# Designing a nanobody against a Rieske domain protein

The target is a Rieske domain-containing protein from Cytophagales: MMRKSLFFMLLLGACSSDLSDEAIAPASFPDEVINLNLPAYNDLRTKGWMYINNIGVRGVILYHVPNTQEYYAFERNCTFQPYEACSTVEVHSSGLFMIDPCCSSQFDFSGNPMSAPAVTPLRRYDIGKAGDNTIIITDNIF

The starting binder is a nanobody of 113 residues: EVQLVESGGGVVQPGGSLRLSCVASRITISSHMMAWYRQTPGNQRDWLATIAYRGRTYYADSVKGRFTVSRDNAKNTVYLQMNSLRPEDTALYYCRDERYGYWGQGTLVTVSS

Co-folded model of the target and the binder:
Amino acid sequence: MMRKSLFFMLLLGACSSDLSDEAIAPASFPDEVINLNLPAYNDLRTKGWMYINNIGVRGVILYHVPNTQEYYAFERNCTFQPYEACSTVEVHSSGLFMIDPCCSSQFDFSGNPMSAPAVTPLRRYDIGKAGDNTIIITDNIF
Amino acid sequence: EVQLVESGGGVVQPGGSLRLSCVASRITISSHMMAWYRQTPGNQRDWLATIAYRGRTYYADSVKGRFTVSRDNAKNTVYLQMNSLRPEDTALYYCRDERYGYWGQGTLVTVSS
């Protein structure tokens, strides 16, 4: 028994995954309604980005695409080793890119990795217009 | 190529109703945030209504209570039901896929007696 069958069956099941393929945990949240005219969102108008801490797995970076009416919502949980407690993306102090200080992965404002070790784009949540000056962020992944 | 095709426009008297359709091809819109806009000559497109993921709807103040956005995922179609139409509703009406920014070609609605 032990020398022939059980070990063979375990090999078929055990080789299907590794840590490099880890998915970020699912997020479920009610639609986040954002009135862009409120003082709470002044940083978005002046800096072009801000944190929304109450949604997503580890928060969201809300980004205004320059010279457009478009916005992106990036999940802050880094795509490299996403279960590590420190794997959280922030906007670099330059304002020009996003970075995970834990692993030093850098991401552009399309969410694409610019440097190792991350090779997978940041998760984005859907955004849409819900009023003349109102957008919503949903938990549907883009 | 991806297409959004609006239909159902026409001429209607004040107080009348029309139902607009937006059929998508070469893209599945069932999970997408979809919106309706309208445009008069010389002006920017005005946002009217949005239908979001899971079916929540949002309306501009100018149409709230008169217009209803809905979708039929089996037909890959979004609708705009327009009731109590007014002359100021005369415009070219567009649907838009808010996920990717695709626009339809528009359908003309004329409200006149």

The site centres on a target strand running from Ile127 to Gly131, with hydrophobic Ile136 nearby. The surrounding target loops supply Phe142 and several acidic residues, including Asp31, Glu70, Asp126 and Asp139. The nanobody meets this surface with its three binding loops (CDR1, CDR2 and CDR3) and its framework residue Trp47.

All structures and effects on binding here are computed, not measured. Numbering is sequential along each chain, with no antibody scheme, and residues below belong to the binder unless assigned to the target. Each mutant is made from the best design so far, called the parent sequence.

1. How does Tyr58Asn + Arg99Gln alter the predicted interaction with the target? It is greatly diminished. In the parent sequence, Tyr58 in CDR2 rests against target Ala130 and Ile136 and hydrogen-bonds to target Asp31. Arg99 in CDR3 forms a salt bridge with target Asp126 and leans on target Phe142. The mutant cannot be placed reliably, and the loss of the ring, the charge or both could be responsible.

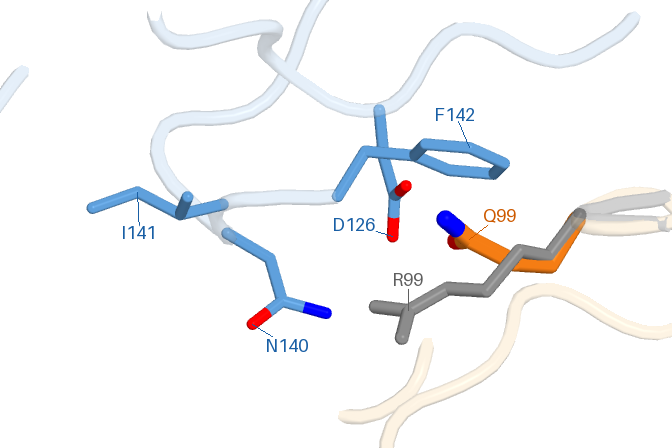
Arg99Gln, laid onto the parent's pose near target Asp126 and Phe142, with the old side chain in gray, the new one in orange and target residues in blue. The close-ups each come from a single predicted structure, whose polar contacts are dashed; a bond that most other predictions lack is treated as absent in the text.

2. Is Thr50Val + Tyr58Arg predicted to raise affinity, lower it or leave it alone? It is predicted to lower it sharply. Thr50 in CDR2 hydrogen-bonds to the backbone of target Lys129, and valine keeps its shape but lacks the hydroxyl. Arginine at 58 would bring a charge to a hydrophobic patch. No dependable complex emerges, and either change could be the cause.

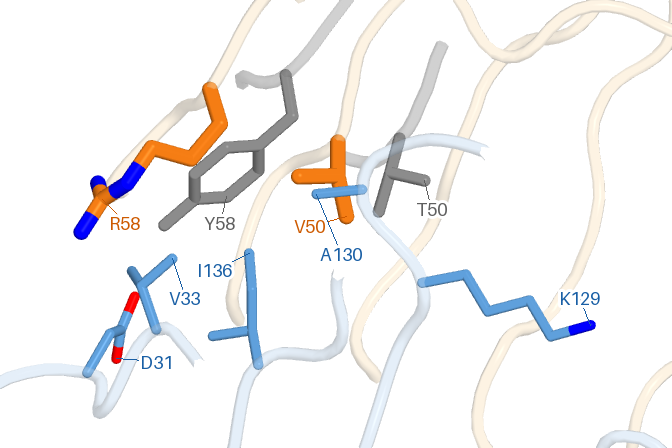
Thr50Val + Tyr58Arg, with target Asp31, Lys129, Ala130 and Ile136.

3. Is the Arg99Leu mutant predicted to improve on the parent sequence? No, it is a step backward. Leucine could in principle sit against target Phe142, but it cannot pair with target Asp126 as arginine does. This suggests that hydrophobicity alone is not enough here, although the mutant's binding geometry is uncertain.

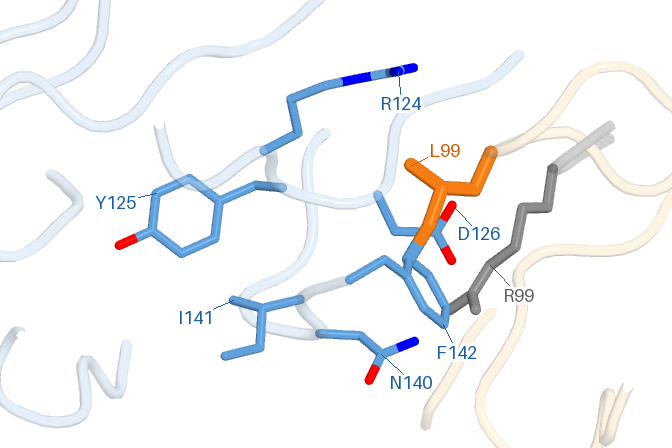
Arg99Leu, with target Arg124, Asp126 and Phe142.

4. Does Tyr100Pro make the modelled binder stickier? No, it is about equally sticky, so the parent sequence stays. Tyr100 in CDR3 touches target Phe142, whereas proline makes no lasting contact. Elsewhere, Tyr53 gains contacts with target Thr138 and Asp139, and target Asp31 exchanges its hydrogen bond with Tyr58 for a salt bridge with Arg54. Either the ring at 100 contributes little or these gains offset its loss.

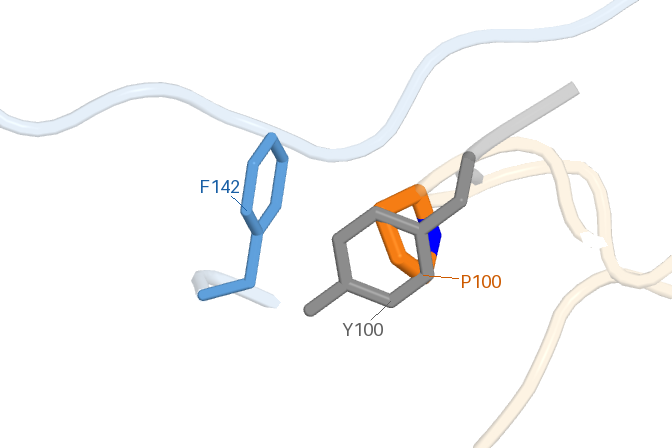
Tyr100Pro, with target Phe142.

5. What does Glu98Tyr + Arg99Tyr do to the predicted interaction? It enhances it, and both substitutions are carried forward. Glu98 only grazes the target strand, while Tyr98 lies against target Ile127 and Gly128 and hydrogen-bonds to the backbone of target Lys129. Tyr99 gives up the salt bridge but holds target Asp126 through packing and a backbone hydrogen bond. It also rests on target Ile141 and Phe142 and bonds to their backbone. Tyrosine's mix of flat ring and polar tip plausibly suits this exposed backbone, though the credit cannot yet be divided.

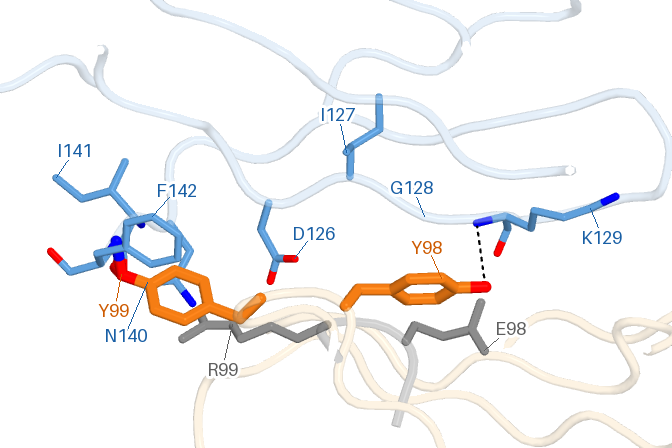
Glu98Tyr + Arg99Tyr, with target Asp126 to Lys129, Ile141 and Phe142.

6. Is Tyr98Trp + Tyr99Val expected to be affinity-enhancing, affinity-reducing or neutral? The prediction is strongly affinity-reducing. Tryptophan is bulkier than the tyrosine lying along the target strand, and valine has much less reach toward target Phe142. Both lack a hydroxyl. Poor fit and lost hydrogen bonds are reasonable guesses, but there is no trustworthy structure to check them against.

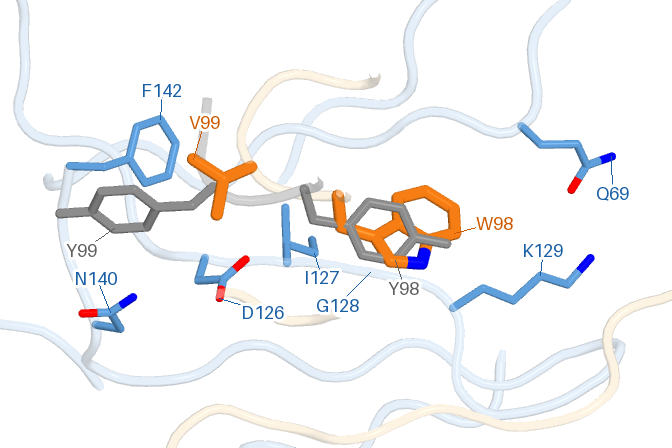
Tyr98Trp + Tyr99Val, with target Asp126 to Lys129 and Phe142.

7. Is Met33Leu + Tyr58Arg a predicted improvement on the parent sequence? No, it is a large step backward. Met33 in CDR1 sits centrally, against target Asp126, Ile127, Gly128 and Ile136, and the mutant finds no convincing placement. Leucine keeps the position hydrophobic, so suspicion falls more on Arg58, which also appears in mutant 2. Neither mutant tests it alone.

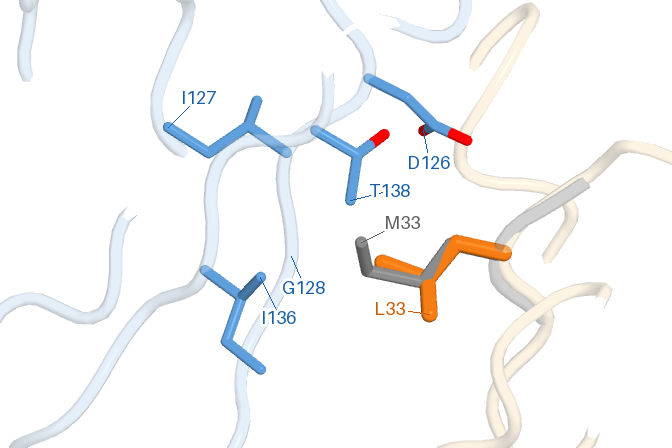
Met33Leu, laid onto the parent's pose near target Ile127, Ile136 and Thr138.

8. Is the binder predicted to be stickier with Tyr98Gln? No, less sticky. Glutamine only brushes target Ile127, Gly128 and Lys129, without the tyrosine's packing or its hydrogen bond to the backbone. Neighbouring Tyr99 also shifts its contacts. This single substitution shows that Tyr98 matters in its own right, probably because a broad ring covers the strand better than a flexible polar chain.

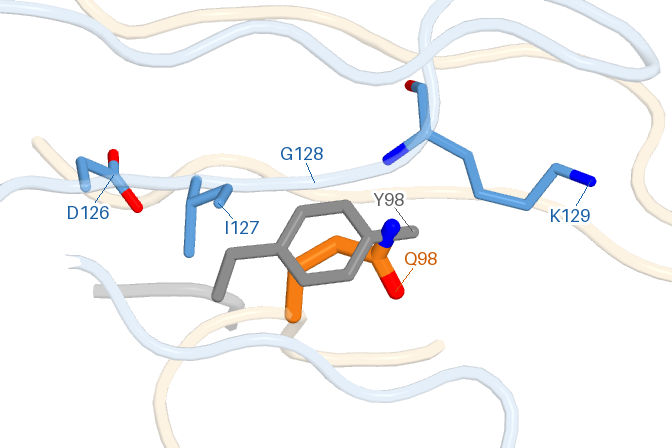
Tyr98Gln, with target Ile127, Gly128 and Lys129.

9. How does Arg96Tyr change the computed interaction? It weakens it greatly. Arg96 in CDR3 forms a salt bridge with target Glu70, while the tyrosine finds no steady partner. Tyr58 regains a hydrogen bond to target Asp31 that the parent sequence lacks, but Trp47 and Tyr99 lose some packing. The charge pair looks like an important anchor.

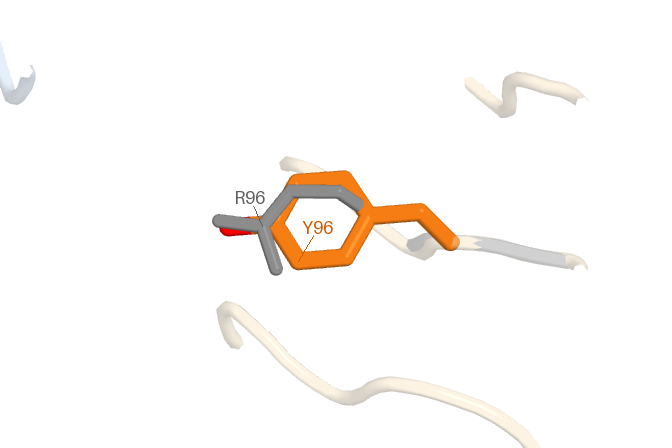
Arg96Tyr, with the parent binder laid onto the mutant's pose and no target residue close enough to draw.

10. Should we expect Thr50Trp + Arg96His to raise, lower or preserve affinity? Predicted affinity falls steeply. Tryptophan puts a large ring where a small threonine bonds to the backbone of target Lys129. Histidine, shorter than arginine and mostly uncharged, is a less likely partner for target Glu70. Either could explain why the mutant has no well-defined binding position.

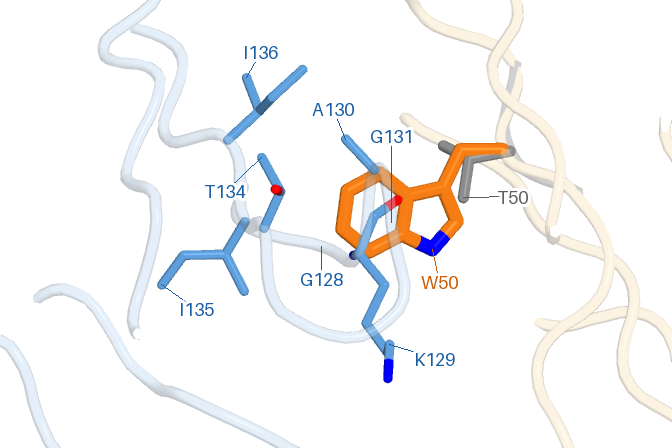
Thr50Trp, laid onto the parent's pose near target Lys129, Ala130 and Ile136.

11. Does the prediction put Met33Gly + Tyr99Arg ahead of the parent sequence? No, far behind. Glycine removes the side chain that covers target Ile127 and Ile136, and arginine takes away the tyrosine ring beside target Phe142. The starting design accommodates Arg99, so a gap at 33 is a tempting explanation. However, the complex is too uncertain to interpret and the two effects are not separated.

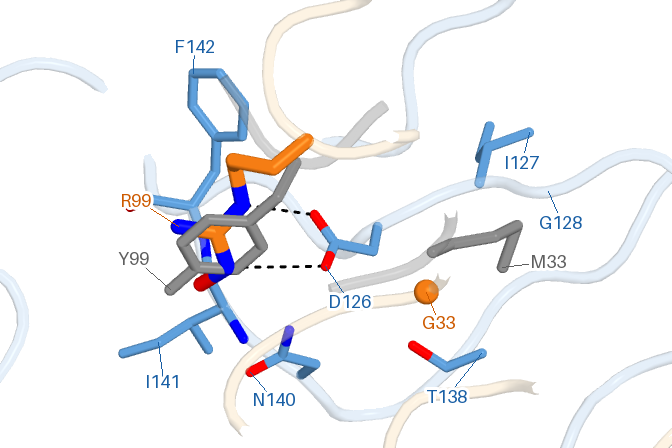
Met33Gly + Tyr99Arg, with target Asp126, Ile127 and Phe142.

12. Does Ile29Val make the binder stickier in the prediction? Yes, stickier, and it joins the parent sequence. Neither residue at this CDR1 position makes steady contact with the target. Tyr99 trades packing on target Ile141 for target Arg124, but that also happens in mutant 8, so the contacts do not explain the gain. A subtle change in how the loop sits is possible.

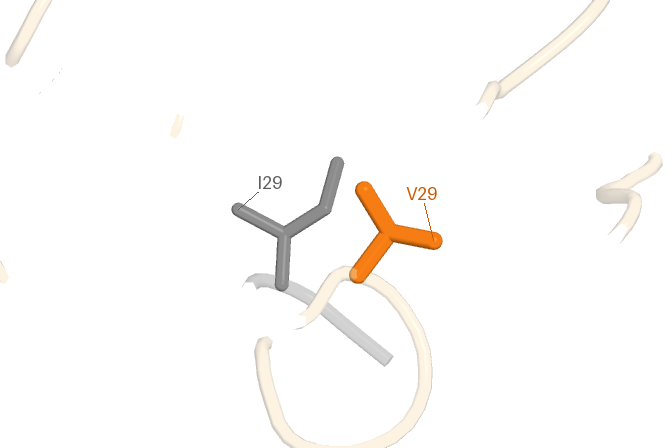
Ile29Val, with no target residue close enough to draw.

13. How does His32Tyr affect the modelled interaction? It is much diminished. Both histidine and tyrosine at this CDR1 position lie against target Phe142, and no contacts change elsewhere. The larger ring may fit less comfortably, but the contacts themselves offer no reason.

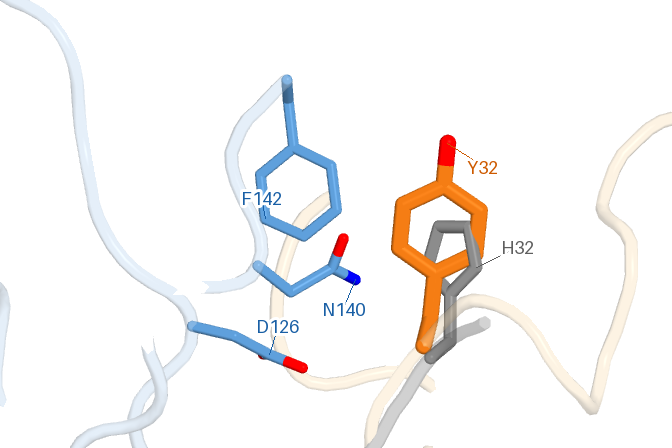
His32Tyr, with target Asp126, Asn140 and Phe142.

14. Is Tyr98Arg computed to enhance affinity, reduce it or make no difference? Computed affinity drops heavily. Tyr98 covers target Ile127 to Lys129 and bonds to the strand's backbone, whereas the arginine mutant cannot be positioned with confidence. As with glutamine, losing the ring is a likely cost, and a positive charge near target Lys129 may add to it.

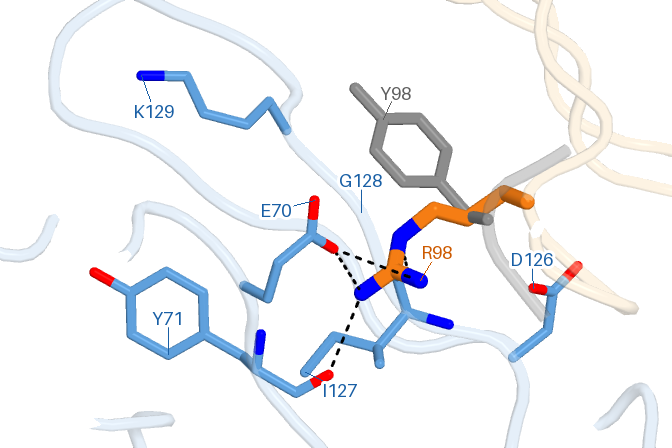
Tyr98Arg, with target Glu70, Ile127, Gly128 and Lys129.

15. Is Thr50Arg + Tyr99Asn predicted to do better than the parent sequence? No, far worse. Arginine may crowd the spot where Thr50 meets the target backbone. Asparagine offers much less surface than Tyr99 spreads across target Arg124, Asp126 and Phe142. With two changes and no reliable complex, both explanations remain inferences.

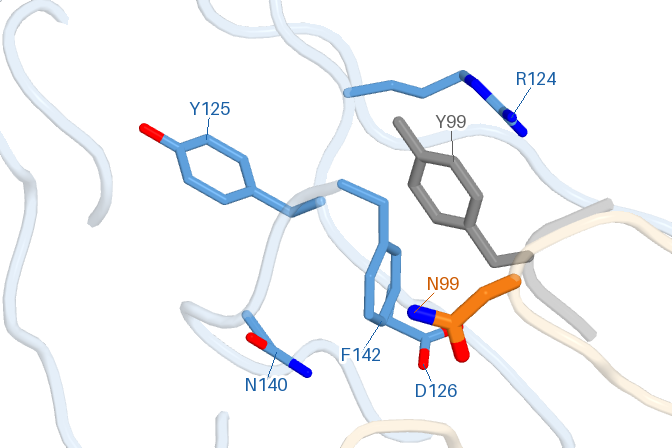
Tyr99Asn, laid onto the parent's pose near target Arg124, Asp126 and Phe142.

16. Is Met33Leu + Tyr58Phe expected to make the binder stickier? Yes, much stickier, and both substitutions are kept. Leu33 preserves the contacts with target Asp126, Ile127 and Ile136 while exchanging target Gly128 for Thr138. Phe58 stays on target Ala130 and Ile136 and adds target Val33. The parent's Tyr58 makes no hydrogen bond to the target, so shedding its hydroxyl plausibly suits this greasy patch. Neither substitution can claim the gain alone, but Leu33's presence here points further to Arg58 as the problem in mutant 7.

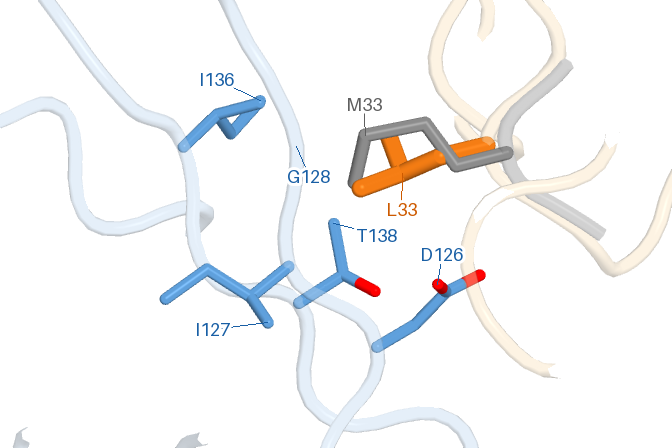
Met33Leu, with target Asp126, Ile127, Gly128, Ile136 and Thr138.

The best design overall is mutant 16, which carries Ile29Val + Met33Leu + Tyr58Phe + Glu98Tyr + Arg99Tyr. It has a confidently modelled interface and is predicted to bind far better than the starting nanobody.

Its sequence is: EVQLVESGGGVVQPGGSLRLSCVASRITVSSHLMAWYRQTPGNQRDWLATIAYRGRTFYADSVKGRFTVSRDNAKNTVYLQMNSLRPEDTALYYCRDYYYGYWGQGTLVTVSS

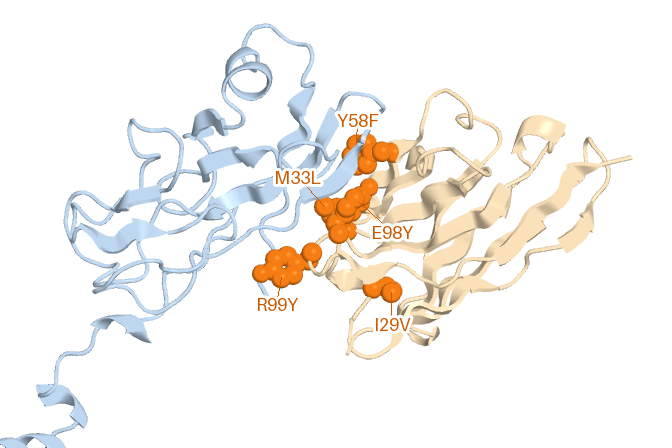
The final complex, with the target in pale blue, the binder in pale orange and side chains that differ from the start as orange spheres.

The predictions favor a binder that covers this target's hydrophobic strands and hydrogen-bonds to their exposed backbone. Leu33 and Phe58 together supply nonpolar packing around target Ile136, while Trp47 lies along target Lys129 to Gly131. Small, polar Thr50 and aromatic Tyr98 both bond to the backbone of target Lys129. Tyr99 spans target Arg124 to Asp126 and Phe142, combining ring packing with backbone hydrogen bonds.

At the acidic rim, the predictions favor keeping Arg96 opposite target Glu70. Arg54 similarly pairs with target Asp31 and Asp139, although it is never varied. Val29 and His32 are preferred for reasons the contacts do not reveal, and position 100 tolerates proline in the starting design.

The clearest things to avoid are glutamine or arginine at 98, leucine at 99, and tyrosine at 32 or 96. On the weaker evidence of paired substitutions, the predictions also disfavor glycine at 33, arginine or asparagine at 58, tryptophan at 98, nonaromatic replacements for Tyr99, and bulky or hydroxyl-free replacements for Thr50.